# Design review: a minibinder for an Enterobacterales macro domain

The target is a macro domain-containing protein from Enterobacterales.

Target sequence: MNIVSGDLLSQDTTCIVNPWNMNFIPHWLLLPGGVSGQLKKKAGPAPFREVTHHGLLWPGRAVLTGGGLLNKPIIHVAGLNALWRSSLVIVSRCTIAALNLAEQEGFASVALPLIGAGTGGLTPAKSLSAMKSAVGMSQYRGEVRIVLWSESKEVCLCQQ

Starting binder sequence: MKLNLTRAEEIALAQLVNQIKAAVRAGDFDGARRLYRRHIRIFKRGGLPEAYLAEIRATFRQLVREERERRAQ

Structure prediction before any mutation:
Amino acid sequence: MNIVSGDLLSQDTTCIVNPWNMNFIPHWLLLPGGVSGQLKKKAGPAPFREVTHHGLLWPGRAVLTGGGLLNKPIIHVAGLNALWRSSLVIVSRCTIAALNLAEQEGFASVALPLIGAGTGGLTPAKSLSAMKSAVGMSQYRGEVRIVLWSESKEVCLCQQ
Amino acid sequence: MKLNLTRAEEIALAQLVNQIKAAVRAGDFDGARRLYRRHIRIFKRGGLPEAYLAEIRATFRQLVREERERRAQ
Repeated sequence: MNIVSGDLLSQDTTCIVNPWNMNFIPHWLLLPGGVSGQLKKKAGPAPFREVTHHGLLWPGRAVLTGGGLLNKPIIHVAGLNALWRSSLVIVSRCTIAALNLAEQEGFASVALPLIGAGTGGLTPAKSLSAMKSAVGMSQYRGEVRIVLWSESKEVCLCQQ
Repeated sequence: MKLNLTRAEEIALAQLVNQIKAAVRAGDFDGARRLYRRHIRIFKRGGLPEAYLAEIRATFRQLVREERERRAQ
């Protein structure tokens, strides 16, 4: 597992993870902002139309789509509940579910953002800790890359 | 899972989430509770199972608890 600073959408991994929601907001009303907003801007609407086929996603679930104009697969995780909150359990389940899909698809590498931080109510440090623990429990054999936004000053690397 | 929700209900759910969070942050807990009850009722009419409704209830209680604690500091 590698932890890097940078832009999730520019990573050279086989796929990337979109920190998504329970899929109850019409995709055409998705406002720009956050990882999902930047992803829609770069990939176009096609992956988001694909995610609609899955209907409601219980928090912790993951679904795979194509990448549209991004030209790499996207794993969307339901990292927020119906009140747009997250938890350590949701983050752990999302991470495991994303890595299980990546293993099933034979992806050599996967890049993930911090799940549940910001709008979801978790500090970056708590999100990262839950994700690291979940990666440690996963059977995924490929490269796991956790991408920290380079301007985030809230991430504490207190692992020292 | 697919819920039996109209397009108008989907939009209302998103608006209600923002309104609930804003009301809690403003300390208007009675208003927040009224909005939360409407929010959960829409999901219930749309067929969301009780286990999921319970999670929404627990989340709302946590939002109120967190704000009460913040104000007590």

All structures and binding changes here come from a computational model's assessment of predicted interfaces, not from measurement.

## 1. L13Y + L63H

The predicted effect of L13Y + L63H on binding, judged against the starting design, is a reduction. Originally, binder Leu13 in helix 1 rests against target Phe24, and binder Leu63 in helix 3 lies along target Arg85. With polar aromatic rings replacing both leucines, the binder cannot be placed reliably, and neither swap can be blamed alone. The starting design remains the parent sequence.

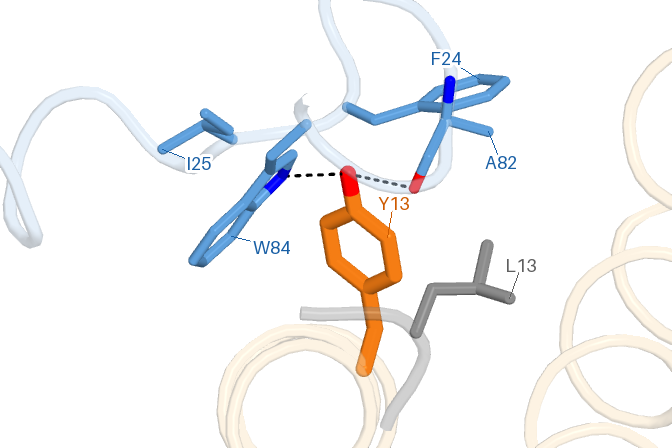
L13Y with target Phe24, Ile25, Ala82 and Trp84, showing the old side chain in gray, the new one in orange and target residues in blue. In every panel, a dashed line is a polar contact in that particular model; the discussion ignores those that don't recur across predictions.

## 2. T59R + L63I

Upon T59R + L63I, the complex is predicted to form far less readily. Binder Thr59 normally hydrogen-bonds to target Asn81 and touches target Leu83 and Arg85, the last also contacted by binder Leu63. The variant has no dependable binding geometry. A long, positive side chain beside the target's arginine is a plausible liability, though the branched isoleucine may also fit poorly.

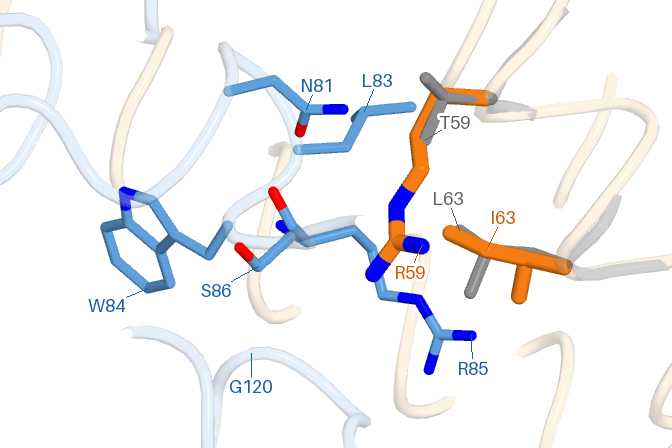
T59R + L63I laid onto the earlier design's pose, with target Asn81, Leu83, Trp84 and Arg85.

## 3. L13M + E66V

In this model, L13M + E66V appears to leave the binder worse at binding the target. Methionine keeps the position facing target Phe24 hydrophobic, whereas valine cannot make the salt bridge from binder Glu66 to target Arg85. The missing charge is a natural suspect, but the swaps come together and the new contacts are uncertain.

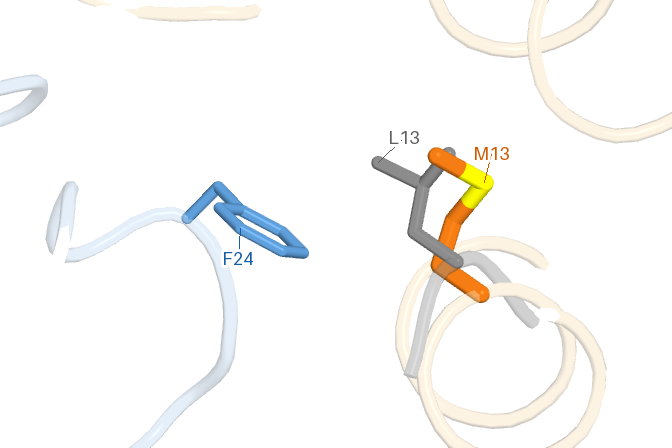
L13M with target Phe24.

## 4. L13Y + I20H

Against the parent sequence, L13Y + I20H brings a reduction in predicted binding. Binder Leu13 starts against target Phe24, while binder Ile20 only grazes target Leu83. Histidine may be too polar for that hydrophobic edge, or may disturb the binder's own packing. The modelled complex is too uncertain to settle the question.

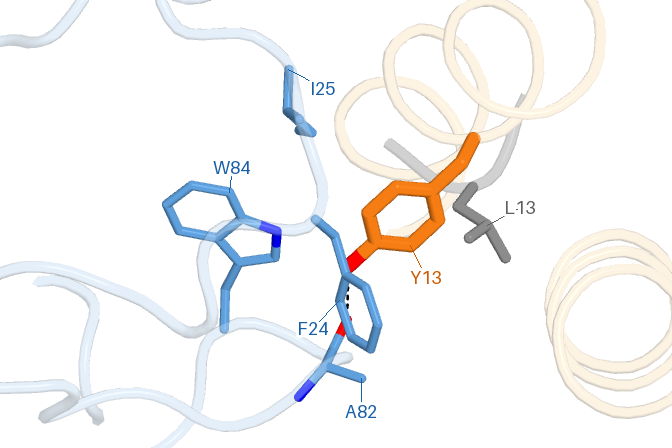
The L13Y swap with target Phe24, Ile25, Ala82 and Trp84.

## 5. L13Y + K21E

With L13Y + K21E, the complex is expected to form less readily. Binder Tyr13 keeps the contact with target Phe24, reaches target Ile25 and Trp84, and hydrogen-bonds to the target's Trp84 and Ala82 backbone. At binder position 21, lysine's hydrogen bond to the target Trp84 backbone gives way to a glutamate salt bridge with target Arg85. The added contacts may not repay the lost backbone bond and the cost of taking polar groups out of water.

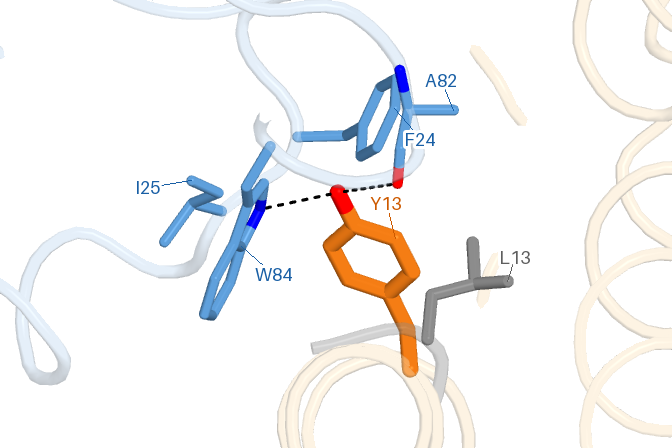
L13Y shown with Phe24, Ile25, Ala82 and Trp84 of the target.

## 6. L13Y

In this model, L13Y alone appears to leave the binder no better or worse at binding. The tyrosine again touches target Phe24 and Trp84, with hydrogen bonds to the latter and to the target Ala82 backbone. Elsewhere, binder Leu3, Leu48 and Ala51 gain contacts, while binder Asn18 loses target Trp84 and binder Phe43 loses target Ala82.

These changes seem to cancel, and the swap is not kept. The result suggests that the earlier losses with L13Y involve its partners, L63H, I20H and K21E, either alone or in combination with the tyrosine.

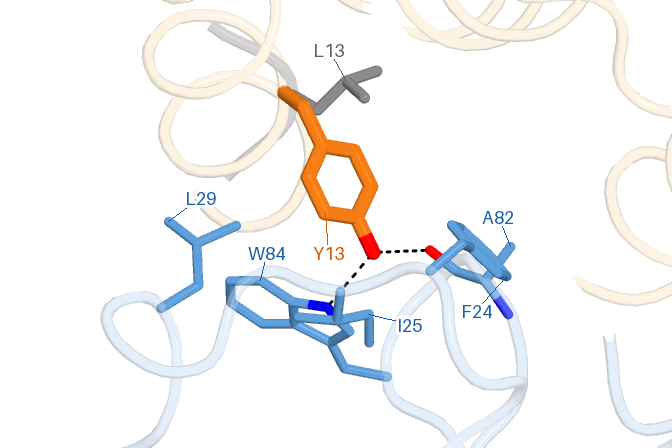
L13Y with the old binder laid onto the new pose, alongside target Phe24, Ile25, Leu29, Ala82 and Trp84.

## 7. A14S + H39Q

The computed effect of A14S + H39Q on binding is an improvement. Binder Ala14 sits against target Trp84, whereas serine lightly brushes target Ile25 and Leu29. In binder helix 2, Gln39 keeps histidine's hydrogen bond to the target Ala82 backbone but gives up its packing against target Ala82 and Leu83.

Binder Leu13, Ile20 and Leu48 now meet target Ile25, Leu83 and Leu56, respectively, although binder Asn18 loses its packing against target Trp84. Better seating of these hydrophobic residues may explain the gain, which cannot be assigned to either swap alone. Both enter the parent sequence.

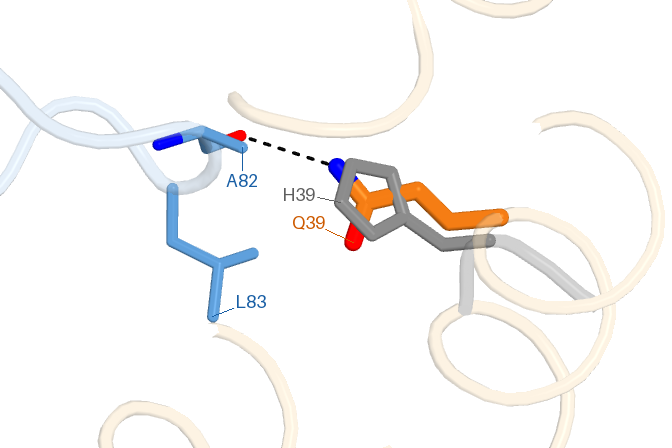
H39Q with target Ala82 and Leu83.

## 8. S14T + K21R

Upon S14T + K21R, the modelled complex forms about as readily as before. Binder Thr14 settles against target Ile25 as binder Leu13 loses that contact. Binder Lys21 hydrogen-bonds to the backbone of target Trp84 and Thr119; arginine bonds to that of target Leu83 and Thr119 and leans on target Trp84, to which binder Asn18 gains a hydrogen bond. The arginine also approaches target Arg85, where repulsion may offset any benefit. Neither swap is retained.

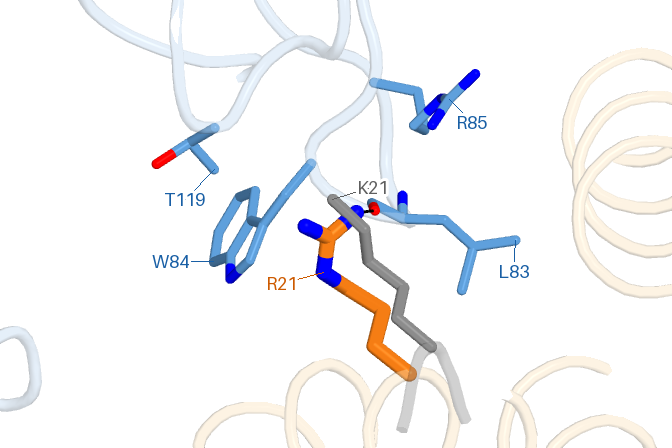
K21R with target Leu83, Trp84, Arg85 and Thr119.

## 9. V17M + K21F

In this model, V17M + K21F appears to leave the binder far worse at binding. Binder Val17 normally nestles against target Leu83 and Trp84, and a longer methionine could crowd them. Phenylalanine cannot supply the hydrogen bonds that binder Lys21 makes to the target backbone. Either could matter, but no reliable arrangement of the complex emerges.

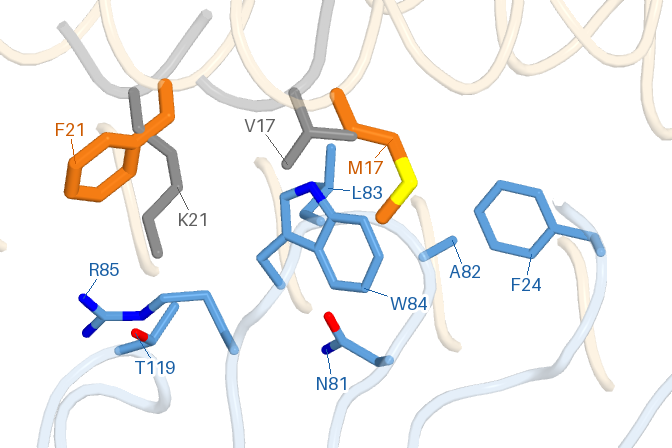
V17M + K21F with target Phe24, Leu83, Trp84, Arg85 and Thr119.

## 10. S14E

The predicted effect of S14E, judged against the parent sequence, is a large reduction in binding. Binder Ser14 lies just within reach of target Ile25 and Leu29. The variant's placement is uncertain, but glutamate probably brings too much bulk and an unpartnered charge to these hydrophobic side chains.

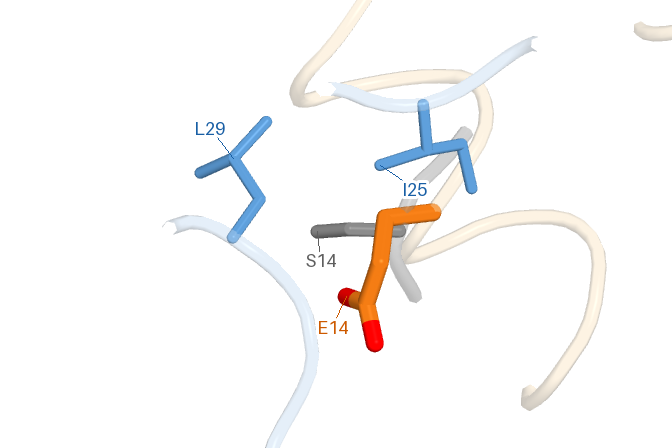
S14E with target Ile25 and Leu29.

## 11. T59Y

Upon T59Y, the complex is predicted to form less readily. Tyrosine rests against target Asn81 and Ala82, giving up threonine's hydrogen bond to the former and its contacts with target Leu83 and Arg85. Binder Met1, Ser14 and Val17 gain contacts, but binder Leu13 loses target Ile25, and binder Lys21 loses its bonds to the target backbone. Such distant changes suggest that the bulky ring shifts the whole binder.

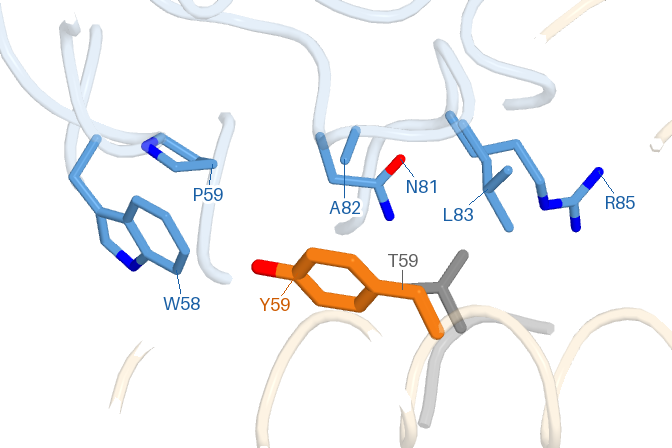
T59Y with target Trp58, Asn81, Ala82, Leu83 and Arg85.

## 12. Q39Y + E66R

Q39Y + E66R appears, in this model, to leave the binder much worse at binding. Tyrosine may be too large to reproduce the hydrogen bond from binder Gln39 to the target Ala82 backbone. Arginine at binder position 66 replaces the salt-bridge partner of target Arg85 with a like charge. The resulting geometry is unreliable, and the two effects cannot be separated.

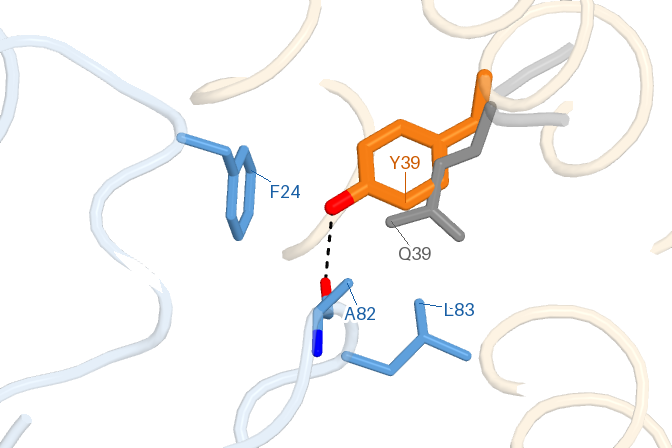
Q39Y with target Phe24, Ala82 and Leu83.

## 13. N18G + L63H

The modelled effect of N18G + L63H on binding is a large reduction. Binder Asn18 only skims target Trp84, and glycine makes no lasting contact. Binder His63 keeps leucine's contact with target Arg85 and adds target Leu83. Other contacts shift as they do with T59Y, including the loss of binder Lys21's bonds to the target backbone, so contacts alone do not explain the larger drop. Glycine may also destabilize helix 1.

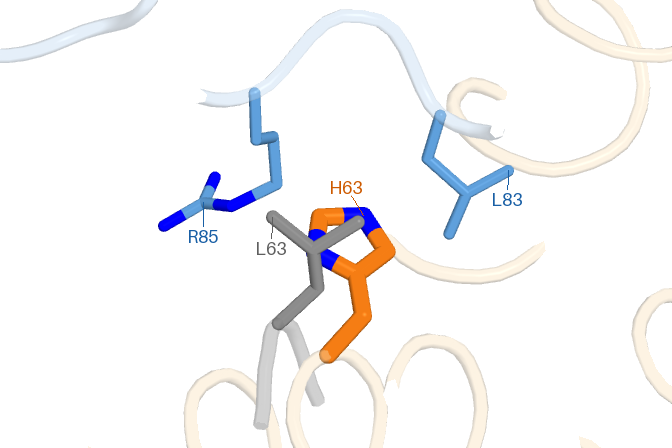
L63H with target Leu83 and Arg85.

## 14. V17P

Upon V17P, the complex is predicted to form more readily. Proline at binder position 17 sits against target Leu83 and Trp84 just as valine does, so the contacts do not explain the gain. Proline usually strains a helix, but here its compact ring or a small bend in helix 1 may suit the target loop. The swap joins the parent sequence.

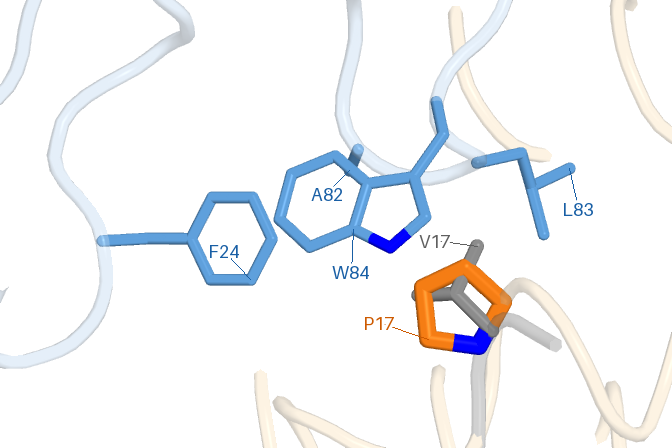
V17P with target Phe24, Ala82, Leu83 and Trp84.

## 15. E10Q + T59D

In this model, E10Q + T59D appears to leave the binder better at binding. Binder position 10 loses its charge but stays against target Pro26. Binder Asp59 keeps the hydrogen bond to target Asn81 and now rests on that residue instead of target Leu83 and Arg85. Binder Lys21 moves its backbone bond from target Trp84 to target Leu83, which binder Leu63 also reaches. Binder Leu13 and Ala51 lose target Ile25 and Trp58, respectively.

A short, acidic side chain may suit the neighbourhood of target Arg85, although no new salt bridge appears and E10Q could equally contribute. Both swaps are carried forward.

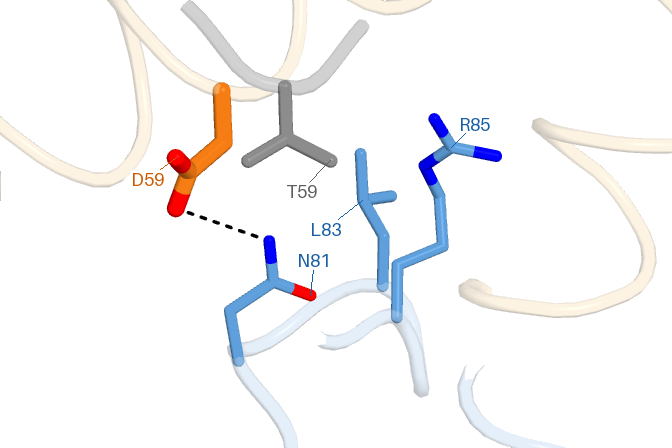
T59D with target Asn81, Leu83 and Arg85.

## 16. L13Y

Judged against the updated parent sequence, the predicted effect of L13Y on binding is a reduction. Where leucine touches target Phe24, tyrosine adds target Ile25 and Ala82, with a hydrogen bond to the latter's backbone. Binder Leu3 also reaches target Phe24. However, the bond to target Trp84 seen in neutral variant 6 is absent. The intervening swaps may leave less room for the ring, though the contacts give no clear cause.

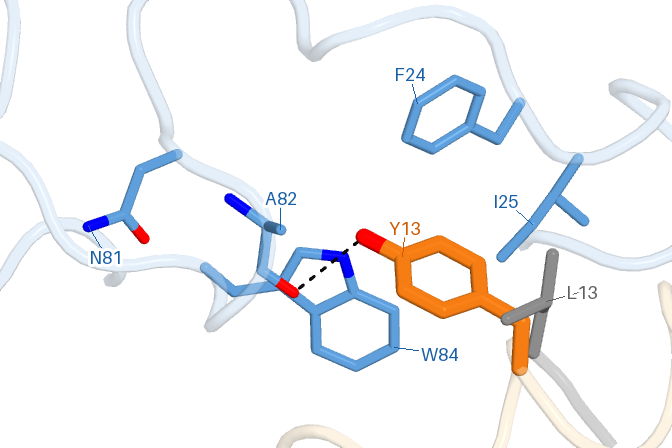
L13Y with target Phe24, Ile25, Asn81, Ala82 and Trp84.

## 17. M1R + E66H

With M1R + E66H, the complex is expected to form less readily. Binder Arg1 preserves the backbone-to-backbone hydrogen bond with target Leu56 but loses methionine's packing there. Binder His66 has no stable partner in place of the salt bridge to target Arg85. Either loss could outweigh the contact that binder Leu13 regains with target Ile25.

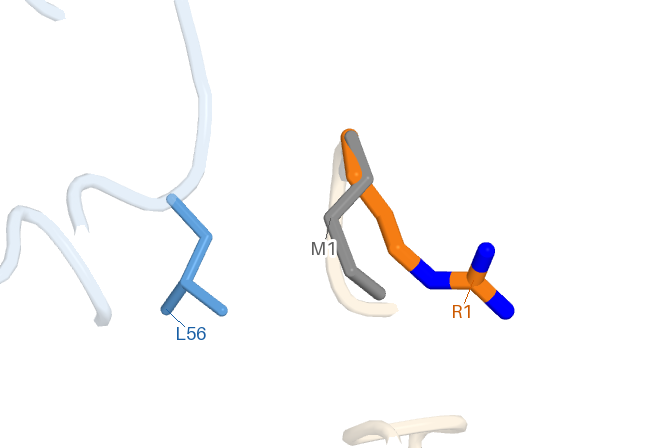
M1R with target Leu56.

## 18. K2P + F60L

In this model, K2P + F60L appears to leave the binder worse at binding. Binder Lys2 lies against target His53, whereas proline only brushes target Gly55 and Leu56, and binder Met1 loses its packing against that leucine. Binder position 60 stays in marginal contact with target Leu83. Proline may misalign the terminal loop, or the smaller leucine may loosen the binder's core.

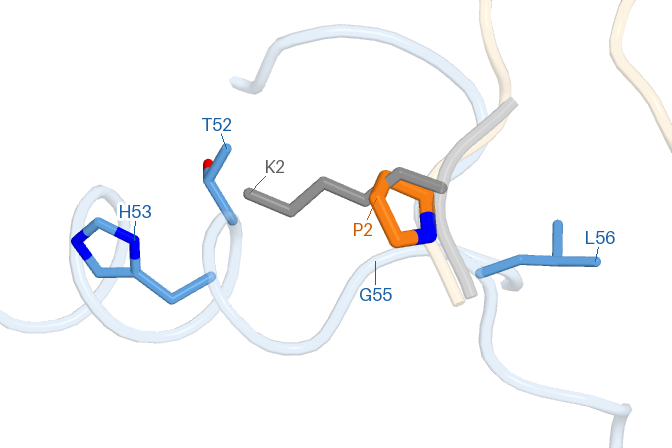
K2P with target Thr52, His53, Gly55 and Leu56.

## 19. K2R + L5M

The computed effect of K2R + L5M on binding is neutral. Binder Arg2 exchanges lysine's contact with target His53 for a hydrogen bond to the target Thr52 backbone, and binder Met5, like leucine, scarcely reaches target Phe24. Both swaps preserve side-chain character, which may explain the tolerance. Neither is kept.

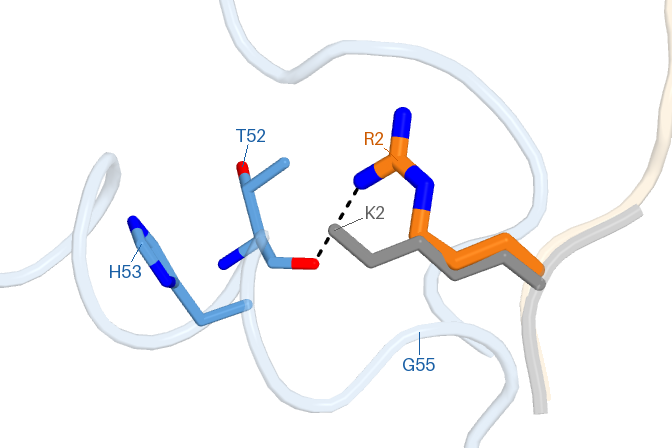
K2R with target Thr52, His53 and Gly55.

## The best design and what the target wants

The best design is variant 15, which carries E10Q + A14S + V17P + H39Q + T59D. It is predicted to bind far better than the start, with a confidently modelled interface.

Final sequence: MKLNLTRAEQIALSQLPNQIKAAVRAGDFDGARRLYRRQIRIFKRGGLPEAYLAEIRADFRQLVREERERRAQ

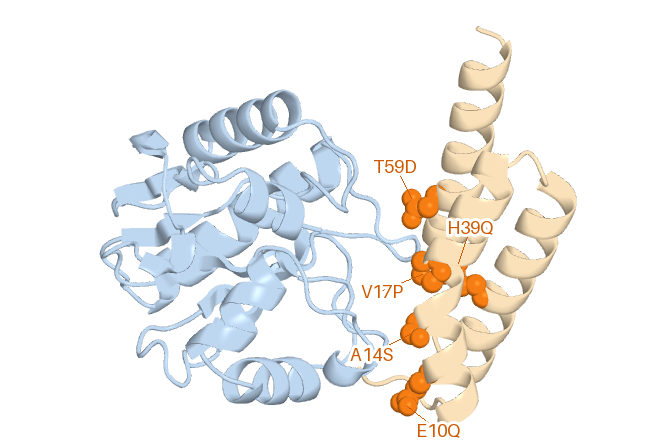
The whole final complex, with the target in pale blue, the binder in pale orange and side chains that differ from the start as orange spheres.

The predictions favor a binder that grips the target loop from Asn81 to Arg85. On the binder, that means a short hydrogen-bonding residue at 59, glutamine at 39 and lysine at 21 for the loop's backbone, compact proline at 17, leucine at 63, and glutamate at 66 for the salt bridge. Support for the choices at 21, 39, 63 and 66 comes only from paired swaps.

Against the target patch of Phe24, Ile25, Pro26 and Leu29, the favored design presents Gln10, Ile11, Leu13, Phe43 and a small residue at 14. Binder Met1 holds target Leu56, while binder Tyr52 and Glu55 cover target Trp58.

The predictions disfavor glutamate at binder position 14, bulky residues at 59, and combinations that remove binder Leu63, Glu66 or the hydrogen-bond donor at 21. Extra contacts alone are a poor guide: tyrosine at binder position 13 adds them without ever improving predicted binding.